Substitutions in a minibinder against a Bro-N domain-containing protein

A glutamate on a loop of the target is touched by three side chains of the starting binder, a phenylalanine, a tyrosine and an isoleucine. The target is a Bro-N domain-containing protein from Bacteroidota, possibly just one domain of it, and the binder is a 68-residue miniprotein. Every statement about binding comes from a computed assessment of the interface, and the structures too are predicted, not measured.

Target sequence: MFIHYLTGRKLSTPKQSRVWFTAKQIATPALKKVIRQNRNKLEMEIAGILLTIADGKEVEEVKFCVGDVQDWLNKKGFRNHDTTAIRRILQNVWNLKPAANSNSYNQYKIGLDGTIYENTQKGRYFNMSMKAIEKINDS

Starting binder: SLQRRINLILGIINLQIRIINSKMKIAMNRADKDKEKAKENAEKISFYQRIIKRAKRQIPPLIIKLMQ

Folding the sequences together gives this model.
Amino acid sequence: MFIHYLTGRKLSTPKQSRVWFTAKQIATPALKKVIRQNRNKLEMEIAGILLTIADGKEVEEVKFCVGDVQDWLNKKGFRNHDTTAIRRILQNVWNLKPAANSNSYNQYKIGLDGTIYENTQKGRYFNMSMKAIEKINDS
Amino acid sequence: SLQRRINLILGIINLQIRIINSKMKIAMNRADKDKEKAKENAEKISFYQRIIKRAKRQIPPLIIKLMQ
């Protein structure tokens, strides 16, 4: 009797408000967590590929455009990415700046057997040293 | 599959070649006694040592996958 009144009143009122706010409140934090987890996975995947290229070609730096990163991720079967997410990591998380002008650079492609091919490509490339890549992978 | 096993074997061979080539580069930089290049040579030795270390760590997991 007394317990039923308190339970009914409290649950009724918050439940009606809760249809709008609780669903939003739960979905927003869970969605933000999923977004952060996917971003961290994408960041580590890109850094790992860059290190693989630098080690395999024995170079102290790697030049690349966003399209190169997409190609590498797709060939590895990592499909949870888009250009906006990749640019955010490169420019906002790693604080990289693309070349001021479109210039020629040494583009890397990765074969299905892991062979690293080189090509001349033109674009506003990013440049990243092996030491910077190592620092990201070690953290 | 046979293709999967071939790719694993090629990956292991490529890592072994990378180790050998990096060891050769280290020996060349150690043999260069030019005092004006001493810092550059030491930096190159460190660079190839890190490549060797990473390559050596990558081989055992590939061998395990190959045995499966």

That glutamate is the target's E58, and the residues against it are F47, Y48 and I51 of the binder's second helix. F47 also touches target M130, and I51 touches target D55. On the same helix, R50 forms a salt bridge with target E134, while R54 pairs with both D55 and E134. From the first helix, R18 rests against D55. Each design carries one or two substitutions, always in the binder, and is compared with the template, meaning the best design so far.

The first design makes K25Y in the first helix, where the lysine only grazes target E58. The substitution is expected to reduce affinity sharply. The model no longer places the binder with confidence, so there are no new contacts to read. Losing a positive charge near a carboxylate may matter, though so light a contact hardly explains so large an effect.

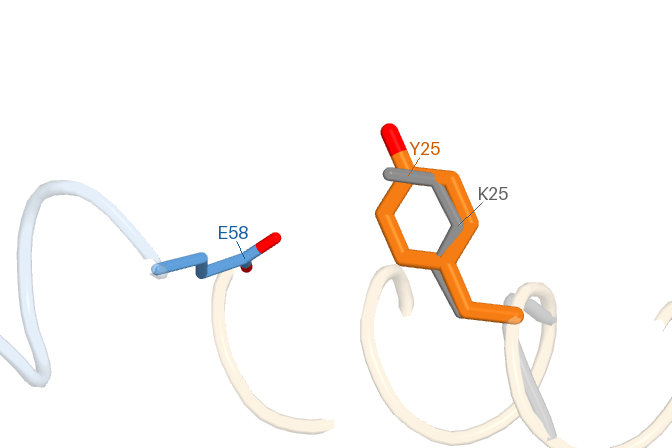
K25Y is overlaid on the template's pose near target E58, with the old side chain gray, the new one orange and target residues blue. In every panel, a dashed line is a polar contact in that particular model; the text goes by what most predictions agree on, which may be fewer bonds.

Next come N7S and R54D together. N7, in the first helix, brushes the target's loop residues L112 and D113, while R54 lies against target L51 and bridges D55 and E134. A large reduction in affinity is expected, and no reliable pose emerges. Aspartate would put a negative charge between two carboxylates, a plausible cause, although the share due to N7S is unknown.

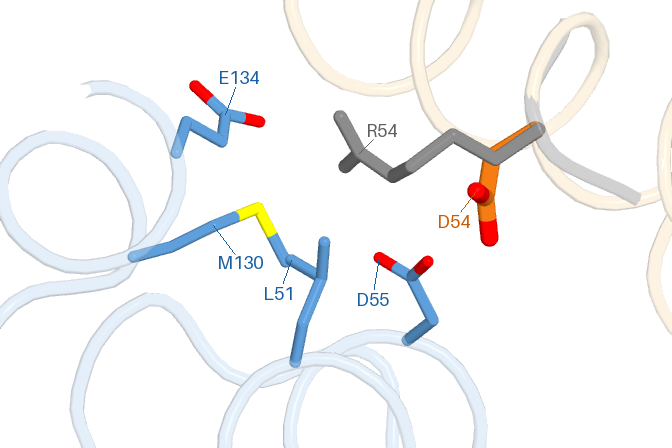
R54D is overlaid on the template's pose among target L51, D55, M130 and E134.

Another design pairs F47Q with R54K, replacing the ring against target E58 and M130 and the arginine between D55 and E134. This pair is also expected to reduce affinity greatly, with the binder's placement uncertain. Lysine keeps the charge but lacks arginine's broad guanidinium group, which can hydrogen-bond in several directions. That difference or the loss of the ring could be responsible.

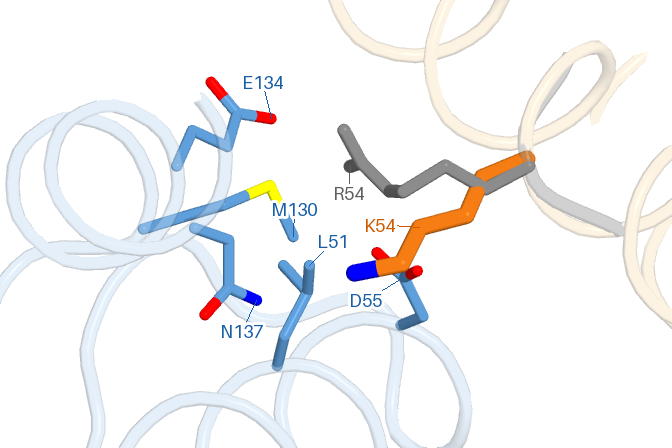
R54K is shown on the template's pose with target L51, D55, M130, E134 and N137.

Y48L and R54L put leucines in place of the tyrosine on target E58 and the doubly paired arginine. Expected affinity is greatly reduced, and the model settles on no trustworthy arrangement. Leucine at 54 might suit target L51, but it offers nothing to D55 or E134. Either substitution could contribute to the loss.

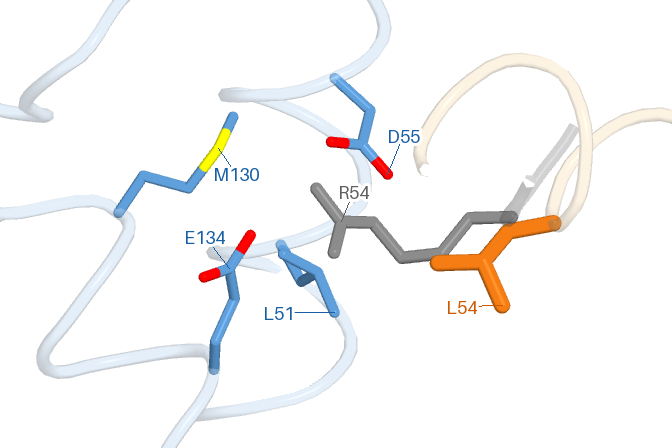
R54L is laid onto the template's pose beside target L51, D55, M130 and E134.

R50D, made alone, reverses the charge of the arginine that lies against target E134 and forms a salt bridge with it. The reversal is expected to reduce affinity by a wide margin. There is no dependable pose to inspect, but an attraction has presumably become a repulsion.

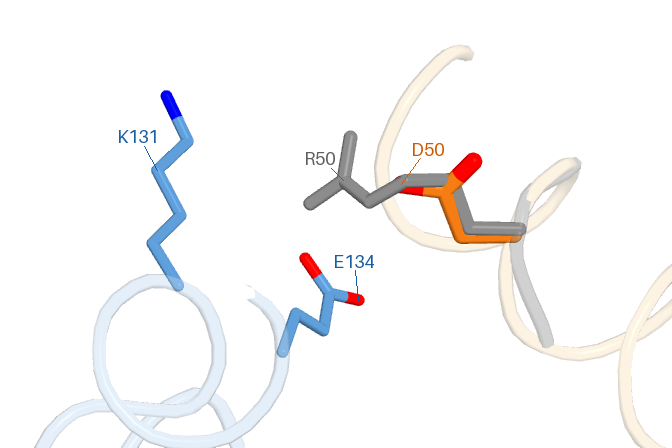
R50D is overlaid on the template's pose near target K131 and E134.

F47Y adds a hydroxyl to the ring that sits on target E58 and M130. For this design, a steep reduction in affinity is expected. The complex cannot be modelled confidently, which leaves the cause open. One possibility is that the rigid ring holds the hydroxyl where it has too little room or no suitable partner.

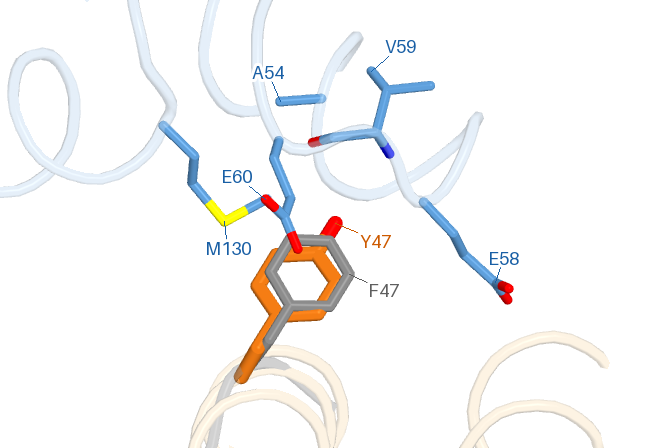
F47Y is shown on the template's pose with target A54, E58, V59, E60 and M130.

R50A trims the arginine paired with target E134 to a methyl group. It is expected to reduce affinity severely, and the pose is again uncertain. Alanine brings no repulsive charge and is comfortable in a helix, so the two results at this position suggest that losing the arginine's contact is damaging in itself.

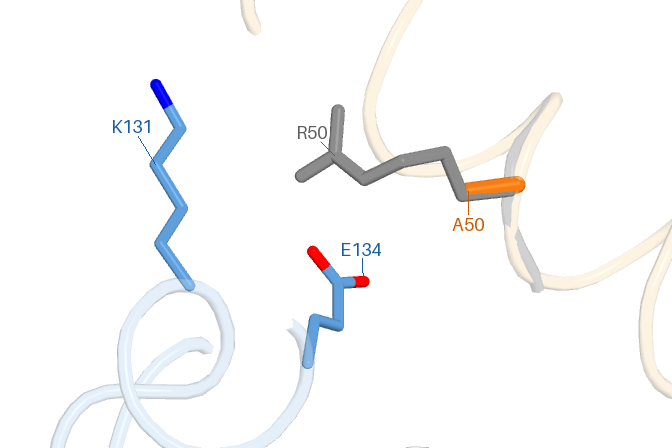
R50A is laid onto the template's pose beside target K131 and E134.

With Y48W, the tyrosine against target E58 becomes a larger aromatic residue. The expectation is much reduced affinity, with no convincing placement of the binder. Tryptophan may be too bulky here, or may lack a hydrogen-bond donor where tyrosine offers one, but no contacts are available to decide. The starting binder is still the template.

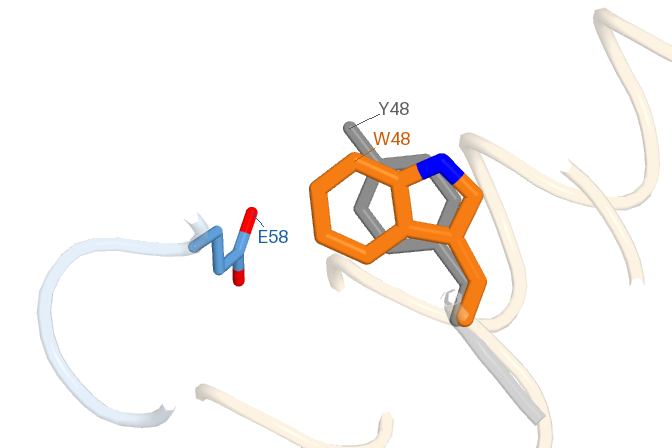
Y48W is overlaid on the template's pose next to target E58.

G11Q and I17K both fall in the first helix, at positions with no steady contact with the target. Together they are expected to enhance affinity, and this design becomes the template. Q11 hydrogen-bonds to the backbone of target L112, lies against D113 and has a backbone-to-backbone hydrogen bond with D113, while K17 stays out of steady contact. Glutamine plausibly anchors the helix to this loop, and it favors a helix more than glycine does. K17 could still help by adding positive charge near an acidic site, so the credit stays with the pair.

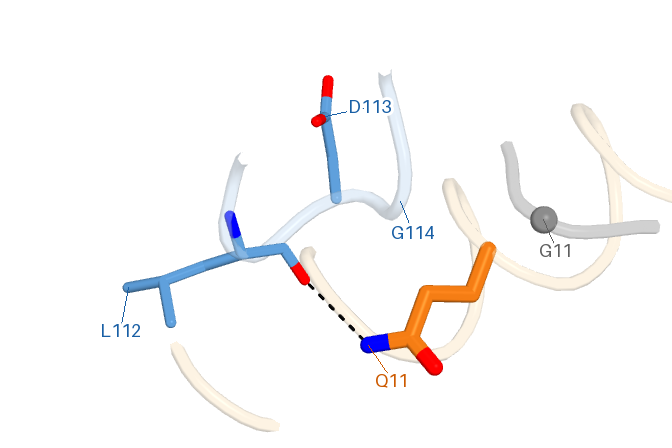
G11Q is shown with target L112, D113 and G114.

On this template, N7Y is combined with R54N. N7 now rests on target L112, and R54 still touches L51 and bridges D55 and E134. The combination is expected to reduce affinity drastically, and it yields no reliable pose. Asparagine is short and neutral and cannot form either salt bridge. Every R54 replacement so far has fared badly, which points toward the arginine, though each came with a second substitution.

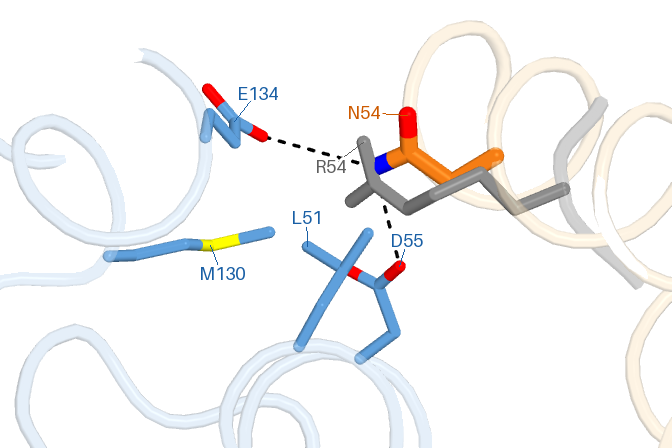
R54N is shown among target L51, D55, M130 and E134.

L62N changes a leucine in the second helix that has no lasting contact with the target. Affinity is expected to be far lower, and the binder's position is uncertain. Interface contacts do not explain this. Asparagine is polar and a poor helix former, so it may unsettle the binder's own fold.

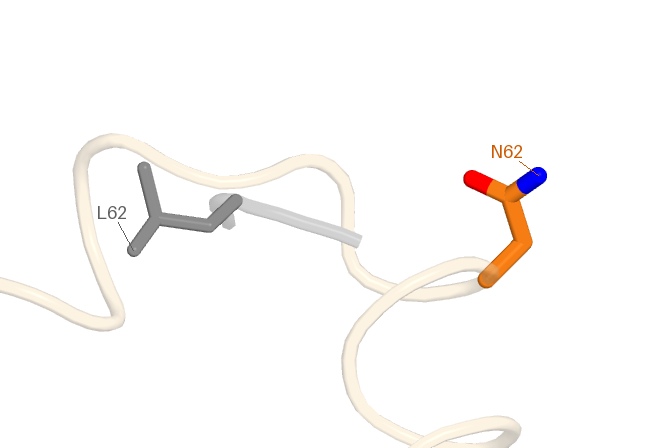
L62N is overlaid on the template's pose, with no target residue close enough to be drawn.

The next design brings N14L and F47L. In the template, N14 of the first helix hydrogen-bonds to the backbone of target D113, and F47 lies on E58 and M130. The pair is expected to enhance affinity greatly, and both substitutions enter the template. L14 packs against target G114, L47 keeps the M130 contact without the one to E58, and binder R18 loses a contact with target G56. Glycine leaves the target's strand exposed for a nonpolar side chain to cover, and leucine is a natural neighbor for methionine. Either fit might account for the gain, since neither substitution is tested alone.

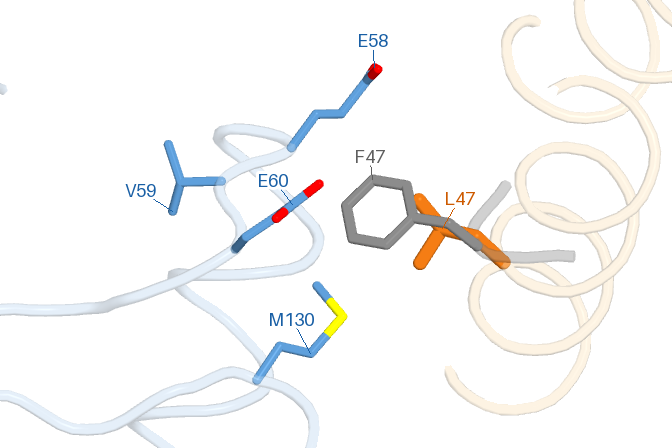
F47L is shown with target E58, V59, E60 and M130.

K25Q returns to the first-helix lysine, which in the current template forms a salt bridge with target E58. This substitution is expected to reduce affinity heavily, leaving no dependable pose. Glutamine is long and polar but neutral. Since tyrosine also fared badly here, the positive charge is the likeliest thing both lack.

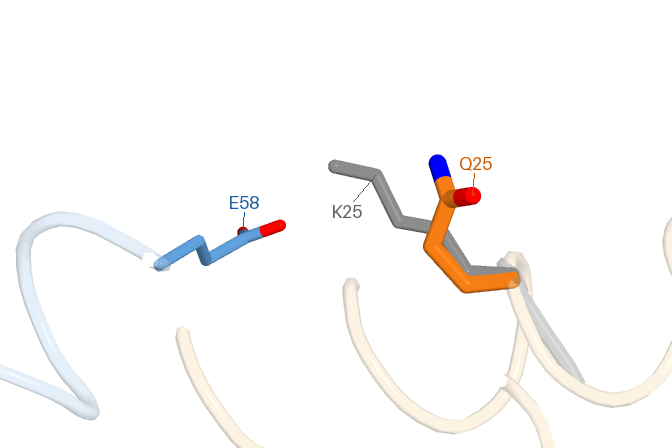
K25Q is laid onto the template's pose next to target E58.

L14M and R50K are both conservative substitutions, at the leucine on target G114 and the arginine paired with E134. A large reduction in affinity is expected from the two, and the model cannot place the binder reliably. Methionine is more flexible than leucine, and lysine is shorter than arginine and has fewer hydrogen-bond donors. Shape may matter at either position, beyond hydrophobicity or charge.

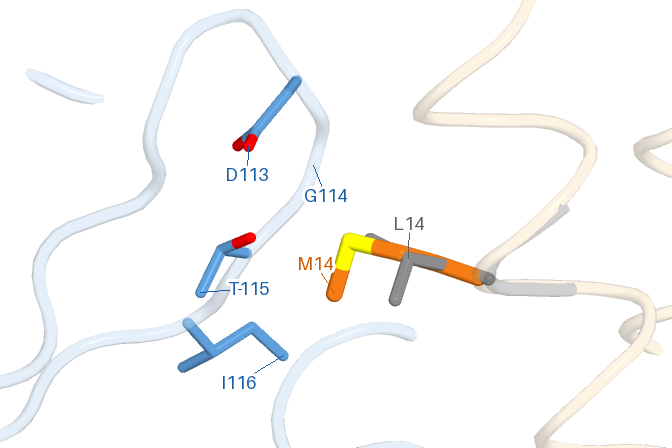
L14M is overlaid on the template's pose with target D113, G114, T115 and I116.

R18Q with R50Y replaces two arginines, one resting on target D55 and the other bridging to E134. Expected affinity is reduced sharply, and no confident arrangement is found. Two positive charges vanish from an acidic interface. The earlier single substitutions suggest that losing R50 could be enough, so this says little about R18.

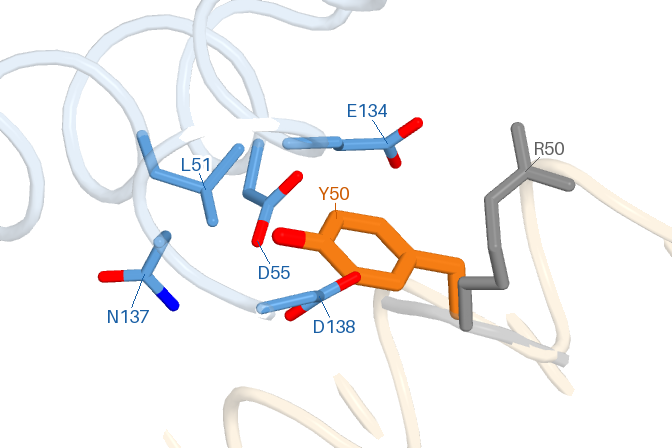
R50Y is shown on the template's pose with target L51, D55, E134, N137 and D138.

Another design combines R18F, at the arginine on target D55, with E43K, at a second-helix position that makes no steady target contact. It is expected to reduce affinity greatly, and its pose is uncertain. A phenyl ring is a poor partner for a carboxylate, which makes R18F the more obvious suspect, but E43K could also disturb charge pairing within the binder.

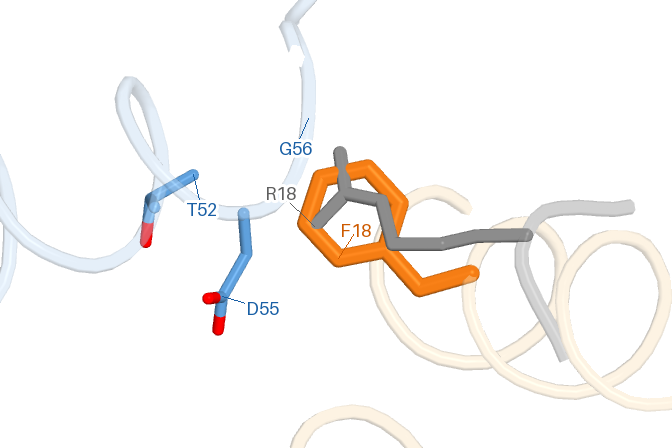
R18F is shown near target T52, D55 and G56.

L10F and R18K alter two first-helix residues, which lie against target D113 and D55 respectively. Here the expected reduction in affinity is large. The binder shifts, leaving F10 without steady contact and K18 only skimming D55 and G56. Binder R54 gains packing against D55, but N7 comes away from L112 and D113, and Q11 loses its hydrogen bond to the L112 backbone. The first helix seems to have lost its seat on that loop, perhaps through the bulkier ring, the shorter lysine or both.

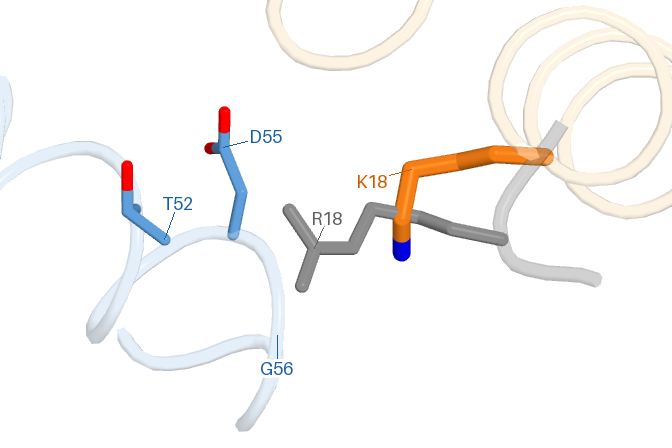
R18K is shown near target T52, D55 and G56.

L47R puts a long, charged side chain where leucine touches target M130. It is expected to enhance affinity, and it is carried into the template. R47 keeps the M130 contact, packs against E58, hydrogen-bonds to the backbone of target A54 and V59, and forms a salt bridge with E60. Its aliphatic stem probably does the work of leucine while its tip reaches polar partners that leucine cannot use. Flexibility and several donors may also be what set it apart from the tyrosine tried earlier.

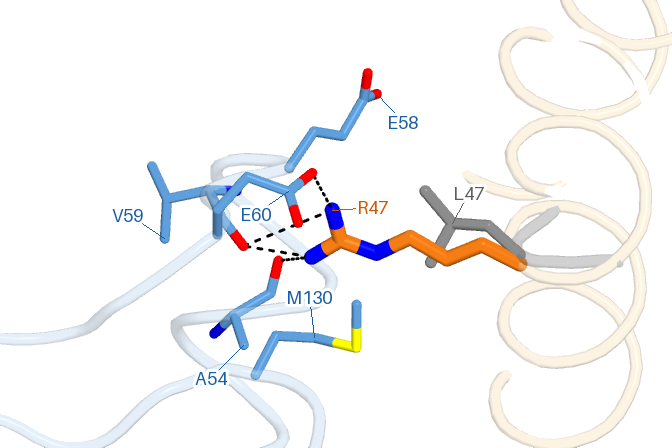
L47R is shown with target A54, E58, V59, E60 and M130.

R47K keeps the charge of that arginine, which engages target A54, E58, V59, E60 and M130. The substitution is expected to reduce affinity, though less steeply than the other losses, and the template keeps R47. Lysine retains the E60 salt bridge but neither the backbone hydrogen bonds nor the packing, and binder Y48 also stops packing on E58. Charge alone therefore seems to supply only part of what arginine offers here.

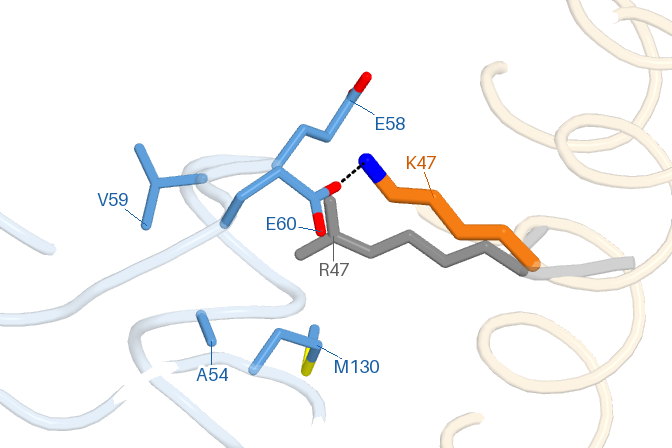
R47K is shown with target A54, E58, V59, E60 and M130.

The best design overall carries G11Q, N14L, I17K and F47R relative to the start, the last reached by way of leucine. Its interface is modelled with confidence, and it is expected to have much higher affinity than the starting binder.

Final binder: SLQRRINLILQIILLQKRIINSKMKIAMNRADKDKEKAKENAEKISRYQRIIKRAKRQIPPLIIKLMQ

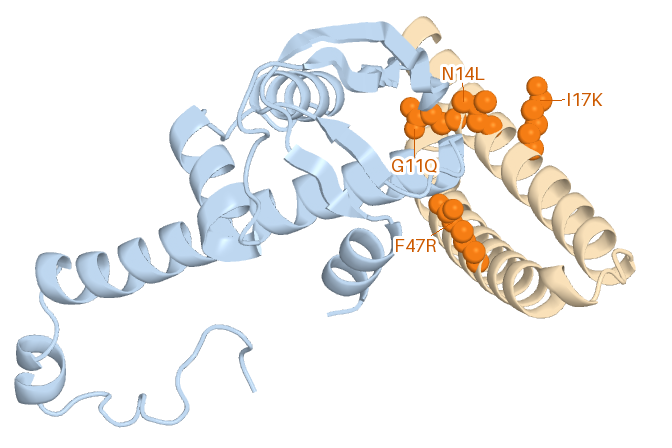
The final complex is shown with the target pale blue, the binder pale orange and the side chains that differ from the start as orange spheres.

The predictions favor a binder that meets this acidic site with well-placed positive side chains. On the second helix, they favor arginine at 47 for the target's E60, M130 and nearby backbone, at 50 for E134, and at 54 between D55 and E134. The evidence is direct at 47 and 50, and rests on paired substitutions at 54. Target E58 is best served by a lysine at 25 and a tyrosine at 48, with both Y48 and binder N21 hydrogen-bonding to it in the final model. Binder R18 and I51 lie against D55, although R18 was never changed alone and N21 and I51 were never changed at all.

Along the target's L112 to G114 stretch, the predictions favor uncharged side chains of moderate size: N7 and L10 against the loop, Q11 bonding to its backbone, and L14 over the glycine. These preferences also come from paired substitutions. What the predictions discourage is removing or reversing the interface's positive charges, assuming lysine can stand in for arginine, putting tyrosine at 47 or tryptophan at 48, and replacing L62 with asparagine, even though that position makes no steady contact with the target.